Student: The target is a DUF4286 family protein from Anaerolineae: MATRPHFIVRMRLDPAYEEAFNHWYNNDYLATLRPIAPLFTDCYRQVSGEGEDKVYLTIYEIKDEASIDEALAVFDREDRQDHRRQWKEWEKKAVKEIDARVFRSHYSW

The starting design is an 85-residue minibinder: VPPELTPPFDASESRFGLDELLSSAGYPEVKRAEARKVDDEEVELTITLRDGRTFTRRFDYEDVGISDFGRMYRAARALLREQLQ

Here is the predicted structure of the unmutated complex.
């Protein structure tokens, strides 16, 4: 049986804004997403590296492959638009690099 | 191993993996889908098919920003639906 698909956002942050961005992103942006995004069966962040090489991942687990489109549509909901605007302001200021991709199951133990 | 975690990215460009999303959503003919920021006011979406056809559409940044994941995906599907009917 295949593992669940994942939506993974990788970012590098401007060190001058890192602490403030992480505080807002974790405690507001992501926290308010949870109750309206039931097709994301989990969401967590991971970090690697130090200083200028530090990379953050936001990892969203999606229920199944059939749910990918609907899960991602949550970011475009009308009740998410204030956070979409806040994200754009933070992105301009604090996000130096960003990549986002969906990964589907390929192999599992 | 996610292949995109190694290369640095220009913040004026976004690589959402749109080609993989579109392929799994019923458009296997898509070879590449890329979005790039033209300036502070426009984003350009380019879809290249495996047969070499290329489709391009521009959006106001306020409507579809470079990291607006859902809107860009819906815009790409709309463009494909228009071109591949």
């Amino acid at each position: 049986m295949a593992t669940r698909p994942h939506f993974i956002v990788r970012m590098r942050l401007d060190p001058a804004y890192e602490e403030a961005f992480n505080h807002w992103y974790n405690n507001d942006y992501l926290a308010t997403l949870r109750p309206i995004a039931p097709l994301f069966t989990d969401c967590y962040r991971q970090v690697s590296g130090e200083g200028e090489d530090k990379v953050y991942l936001t990892i969203y687990e999606i229920k199944d492959e059939a749910s990918i489109d609907e899960a991602l549509a949550v970011f475009d909901r009308e009740d998410r638009q204030d956070h979409r605007r806040q994200w754009k302001e933070w992105e301009k200021k604090a996000v130096k690099e960003i990549d986002a991709r969906v990964f589907r199951s390929h192999y599992s133990w | 191993v996610p292949p995109e975690l190694t290369p640095p990215f220009d913040a004026s460009e976004s690589r959402f993996g749109l080609d993989e999303l579109l392929s799994s959503a019923g458009y296997p003919e898509v070879k590449r889908a890329e979005a790039r920021k033209v300036d502070d006011e426009e984003v350009e979406l380019t879809i290249t098919l495996r047969d070499g056809r290329t489709f391009t559409r521009r959006f106001d940044y306020e409507d579809v920003g470079i990291s607006d994941f859902g809107r860009m995906y819906r815009a790409a599907r709309a463009l494909l639906r228009e071109q591949l009917q």

What does the site look like?

Tutor: The target offers strand residues, including F7, V9 and the stretch from K96 to V102, alongside helices that mix hydrophobic I68, L72, F75 and W87 with charged D69, D76, R84, K88 and E91. All structures and binding outcomes here are computed, not measured. Each candidate edits the best binder so far, the template, and is compared with it.

Student: The starting design has no reliable placement on the target, so its loop residues E13 and S67 have no assignable contacts. Does E13->G/S67->M make it a weaker binder?

Tutor: No, a much stronger one is predicted, and this becomes the template. M67 lies against target W87 and I98, while G13 grazes target E97 and I98. Methionine plausibly suits that hydrophobic patch better than a small polar serine, though neither edit can take the credit alone.

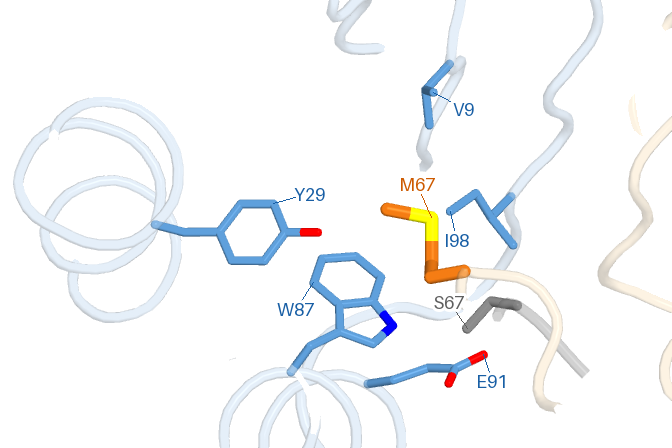
S67->M, with the old side chain gray, the new one orange, and target V9, Y29, W87, E91 and I98 blue. The close-ups each come from a single predicted structure, whose polar contacts are dashed; the description keeps to bonds found in a majority of the models.

Student: Binder A25 brushes target D69, and binder D68 forms salt bridges with target R84 and K88. Quick check on A25->W/D68->T: gain, loss, or wash?

Tutor: A large predicted loss, with no dependable docking left. Threonine gives up the charge pairing, and tryptophan may be too bulky for its spot in the first helix.

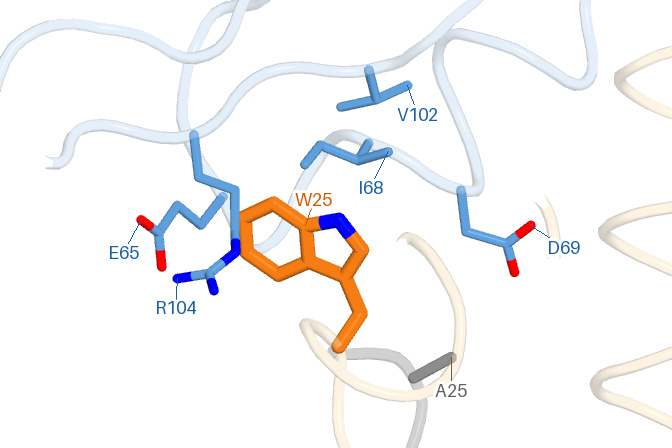
A25->W near target E65, I68, D69, V102 and R104.

Student: The backbone of binder D63 hydrogen-bonds to target R84, and binder R74 pairs with target D76. Does D63->Q/R74->K bind less or more avidly than the template?

Tutor: Far less avidly, by prediction. Again no convincing complex emerges. Lysine keeps the charge and glutamine can keep a backbone bond, so the contacts offer no clear explanation, although arginine's reach might matter.

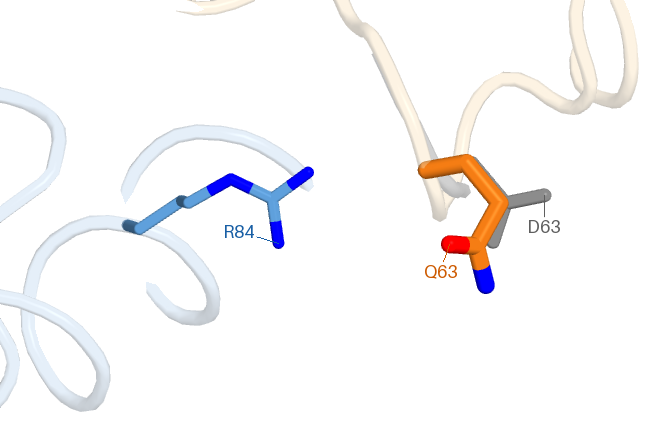
D63->Q beside target R84.

Student: L21, in the binder's first helix, rests against target I68 and L72. What is the expected outcome of L21->P?

Tutor: Probably improved binding, and the edit is carried forward. P21 keeps those contacts and adds target V102, while binder E20, S24 and A25 also settle against the target. Binder R15 loses a salt bridge to target D99 but escapes the like charges of target R10 and R101. Proline is often tolerated near a helix's start, and here it may seat the helix better.

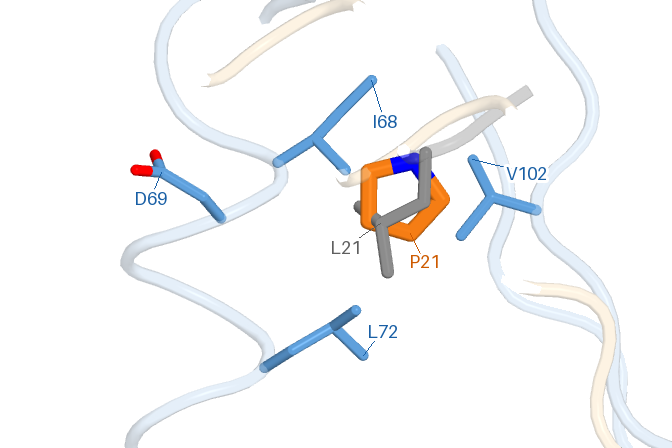
L21->P among target I68, D69, L72 and V102.

Student: Binder D63 still bonds through its backbone to target R84, and binder R74 pairs with target D76. Does D63->T/R74->E hold on as well as before?

Tutor: No, it is predicted to hold on far less well. T63 preserves the backbone bond, but E74 has no lasting contact. Reversing the charge opposite an aspartate is the likelier culprit.

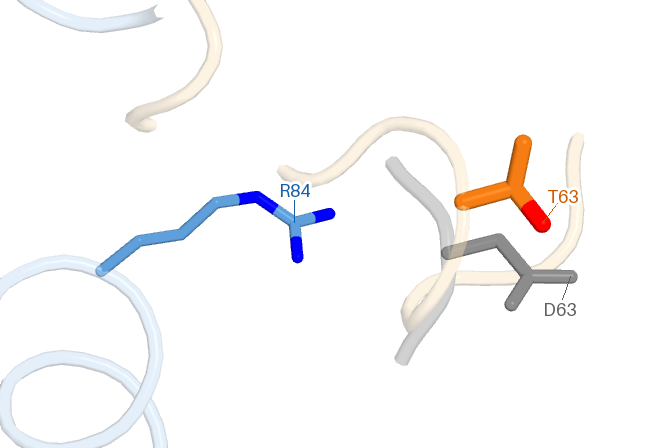
D63->T beside target R84.

Student: Binder D68 pairs with target R84 and K88. Binder R71 hydrogen-bonds to target Q81 and leans on R84 despite their like charges. Does D68->T/R71->W weaken binding?

Tutor: Yes, the modelled binding is much weaker. T68 and the backbone of W71 hydrogen-bond to target D76, but the salt bridges are gone. The new bonds seem a poor substitute for an acid facing basic residues.

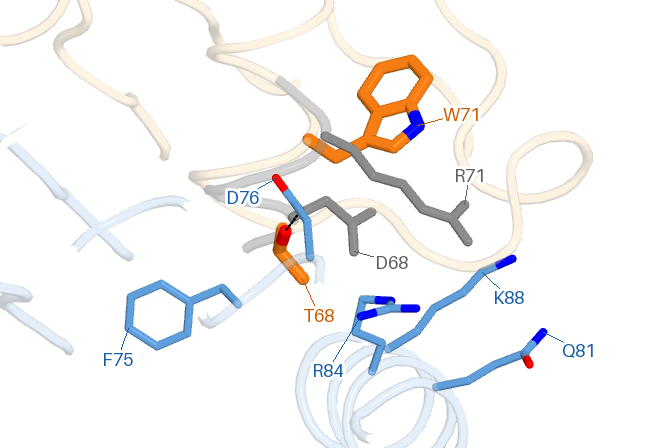
D68->T/R71->W with target F75, D76, Q81, R84 and K88.

Student: Binder G13 lightly contacts target E97 and I98, and binder G17 pairs backbone to backbone with target A100. Is G13->A/G17->P a gain, loss, or wash?

Tutor: A large computed loss. A13 gains a backbone bond with target I98, but P17 loses the one with target A100 and rests against R101 instead. Proline has no amide hydrogen to donate, so it probably disrupts the strand pairing.

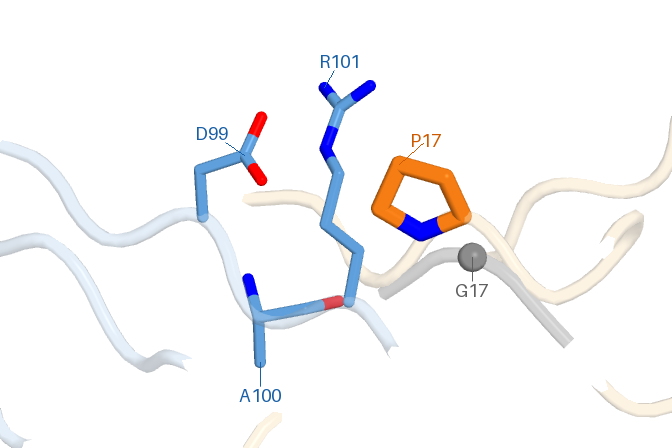
G17->P alongside target D99, A100 and R101.

Student: Binder E20 contacts target V102 and pairs with R104, while binder R71 meets target Q81 and R84. Does E20->L/R71->K bind less or more avidly?

Tutor: Much less avidly, the prediction says. L20 touches target I68, V102, F103 and R104 but forms no salt bridge. K71 stays near the positive charge of target R84 without arginine's packing or hydrogen bond. Either polar loss could outweigh the added hydrophobic contact.

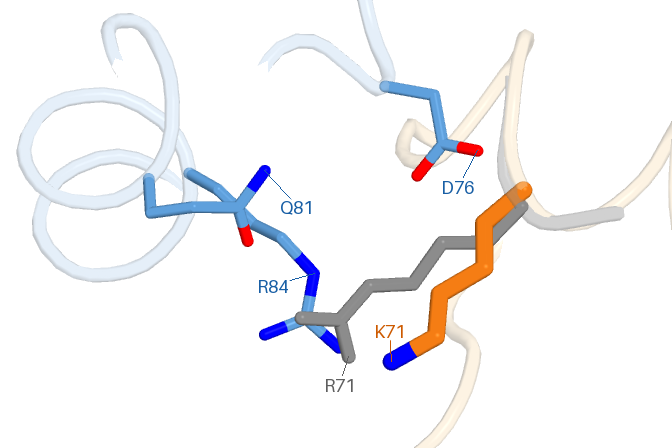
R71->K near target D76, Q81 and R84.

Student: Binder Y61 hydrogen-bonds to target E91 and lies against it, and binder E62 pairs with target K92. Their backbones bond to target K88 and R84. What should we expect from Y61->M/E62->D?

Tutor: Probably diminished binding. The backbone bonds survive, but the contacts with target E91 and K92 vanish. Methionine lacks tyrosine's hydroxyl, and aspartate may be too short to reach.

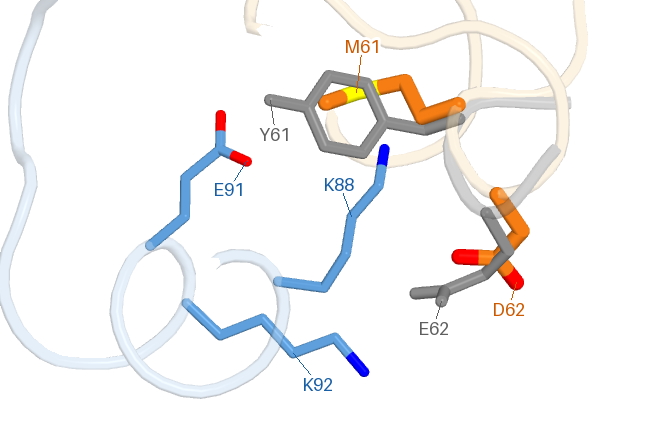
Y61->M/E62->D facing target K88, E91 and K92.

Student: Binder G17 has that backbone bond with target A100. Does G17->Q hold on as well as the template?

Tutor: No, less well in the prediction. Q17 keeps the bond and touches target R101, whose salt bridge with binder E34 disappears. A side chain here may push that arginine out of position.

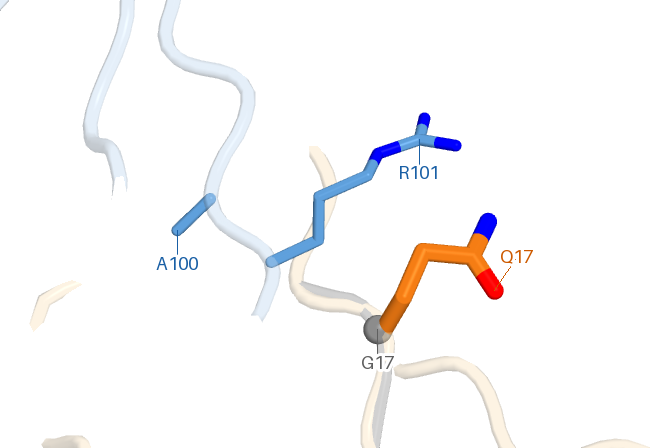
G17->Q beside target A100 and R101.

Student: In the binder's second helix, F69 nestles among target F7, V9, F75 and A100, and R74 pairs with target D76. Does F69->I/R74->L make a weaker binder?

Tutor: Yes, a far weaker one is predicted. I69 touches target F7, L72 and F75 but misses V9 and A100, and L74 finds no stable partner. A less well filled pocket and the missing salt bridge could both contribute.

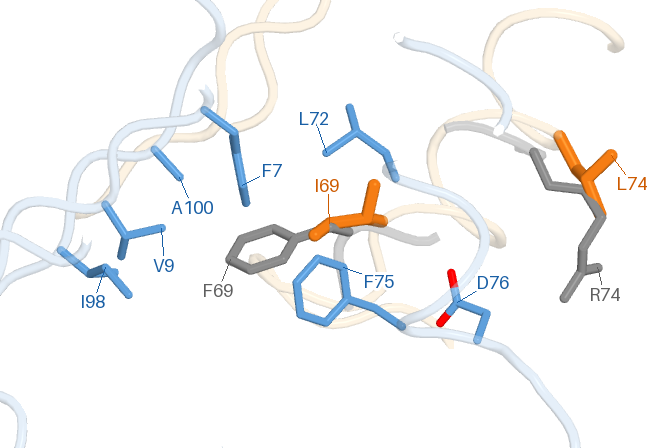
F69->I/R74->L with target F7, V9, L72, F75, D76 and A100.

Student: Binder R71 bonds to target Q81 and lies along R84. R71->F on its own: gain, loss, or wash?

Tutor: A predicted loss. F71 only skims target R84 and has no bond to Q81. Arginine's contacts appear to be worth more than relief from the like charge.

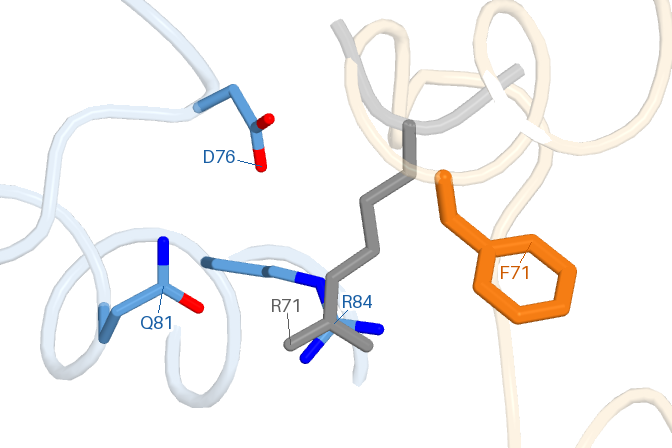
R71->F near target D76, Q81 and R84.

Student: Binder T6, in a loop, has no regular contact, and R77, in the second helix, only just reaches target D69. Does T6->E/R77->K bind less or more avidly?

Tutor: More avidly, as modelled, so this is the new template. K77 forms a salt bridge with target D69, while E6 still has no consistent partner. Binder M67 gains contact with target E91, and binder Y73 with target L72, although binder R71 loses its bond to target Q81. The salt bridge is a plausible cause, but the edits are not tested separately.

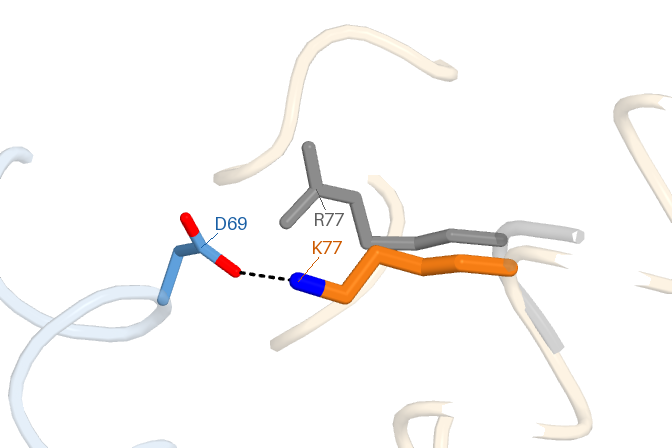
R77->K opposite target D69.

Student: Binder F69 sits among target F7, V9, F75 and A100, and binder R71 still leans on target R84. What is the expected outcome of F69->W/R71->S?

Tutor: Probably diminished binding. W69 trades target V9 for L72, and S71 hydrogen-bonds to target R84. Binder F16 also loses target F7, so the larger ring may disturb nearby packing, though serine could share the blame.

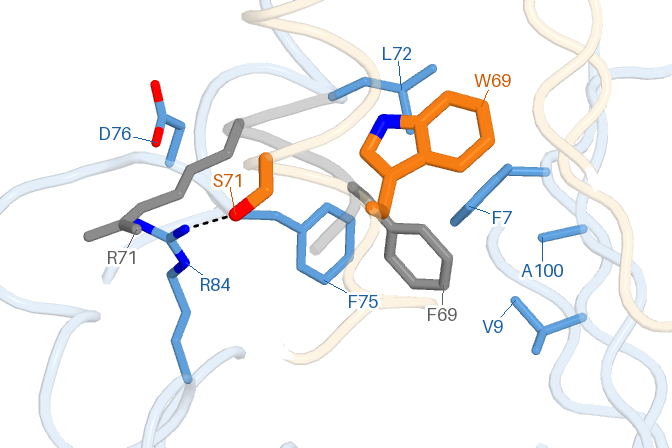
F69->W/R71->S with target F7, V9, L72, F75, R84 and A100.

Student: Binder Y61 engages target K88 and E91, and binder R74 pairs with target D76. Does Y61->D/R74->G keep as good a hold?

Tutor: No, its predicted hold is weaker. D61 gains a salt bridge with target K88 but sits near the like charge of E91, and G74 loses target D76. The new pairing apparently cannot cover those costs.

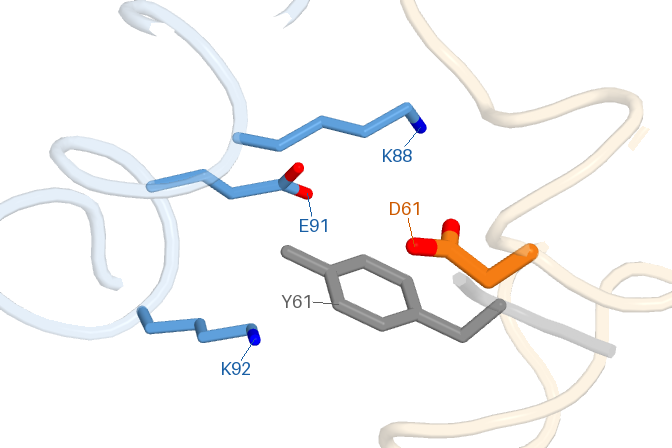
Y61->D near target K88, E91 and K92.

Student: Binder R15 pairs through its backbone with target I98 and A100. Does R15->L weaken binding?

Tutor: Yes, greatly, according to the prediction. L15 keeps those bonds, so its own contacts do not explain the drop. Binder S14 loses its hold on target I98, and binder S24 its bond to target E65, suggesting an indirect shift.

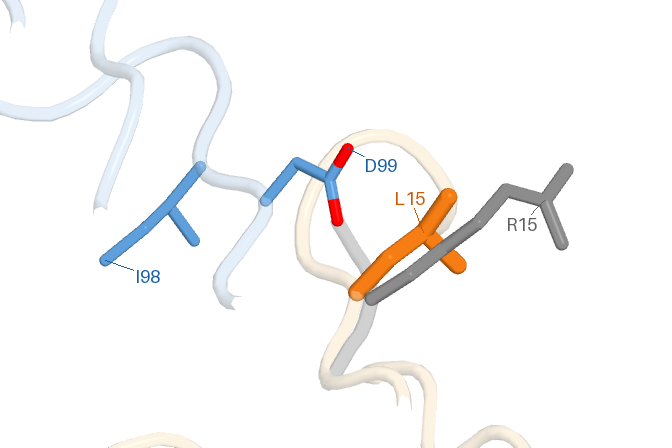
R15->L alongside target I98 and D99.

Student: Binder G17 bonds to target A100, and binder P21 contacts target I68, L72 and V102. Is G17->P/P21->I a gain, loss, or wash?

Tutor: A large predicted loss. P17 again touches target R101 without the backbone bond, and I21 loses target I68. Broken strand pairing would fit both candidates with proline at 17, though neither isolates it.

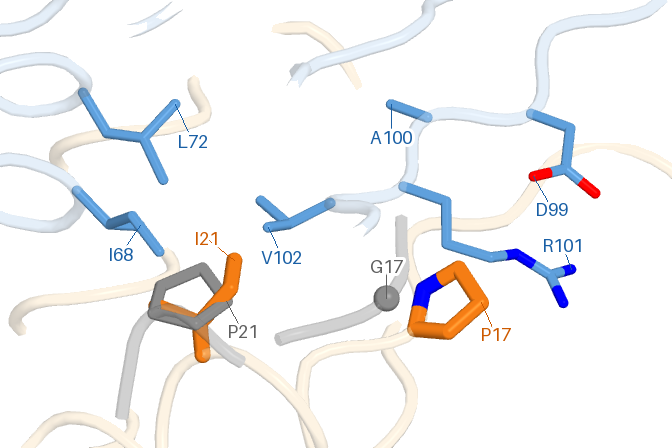
G17->P/P21->I with target I68, L72, A100, R101 and V102.

Student: Which design comes out best overall?

Tutor: The one carrying T6->E/E13->G/L21->P/S67->M/R77->K. Its interface is confidently modelled, and it is predicted to bind far better than the start: VPPELEPPFDASGSRFGLDEPLSSAGYPEVKRAEARKVDDEEVELTITLRDGRTFTRRFDYEDVGIMDFGRMYRAAKALLREQLQ

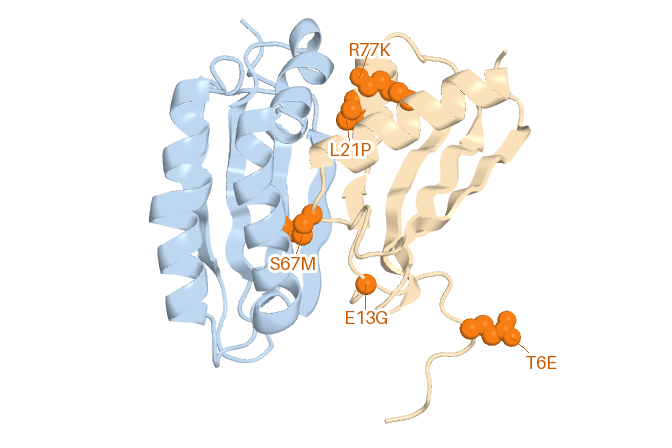
The whole final complex, with the target pale blue, the binder pale orange, and side chains that differ from the start as orange spheres.

Student: So what does this target want from a binder?

Tutor: The predictions favor a binder strand at positions 15 to 17 paired with the backbone of target I98 and A100, keeping glycine at 17 and, for less clear reasons, arginine at 15. They also favor well-fitted hydrophobic side chains: proline at 21 against target I68, L72 and V102, methionine at 67 against target W87 and I98, and phenylalanine at 69 among target F7, V9, F75 and A100.

Around that core, they favor complementary polar residues. Binder D68 meets target R84 and K88, while binder E20, E62, R74 and K77 pair with target R104, K92, D76 and D69, respectively. Binder Y61 hydrogen-bonds to target E91, and binder R71 lies along target R84.

They disfavor proline or glutamine at 17, leucine at 15 and phenylalanine at 71. Candidates that remove the acid at 68, replace arginine at 74, resize position 69 or put tryptophan at 25 also fare worse, though those lessons come from paired edits and are less certain.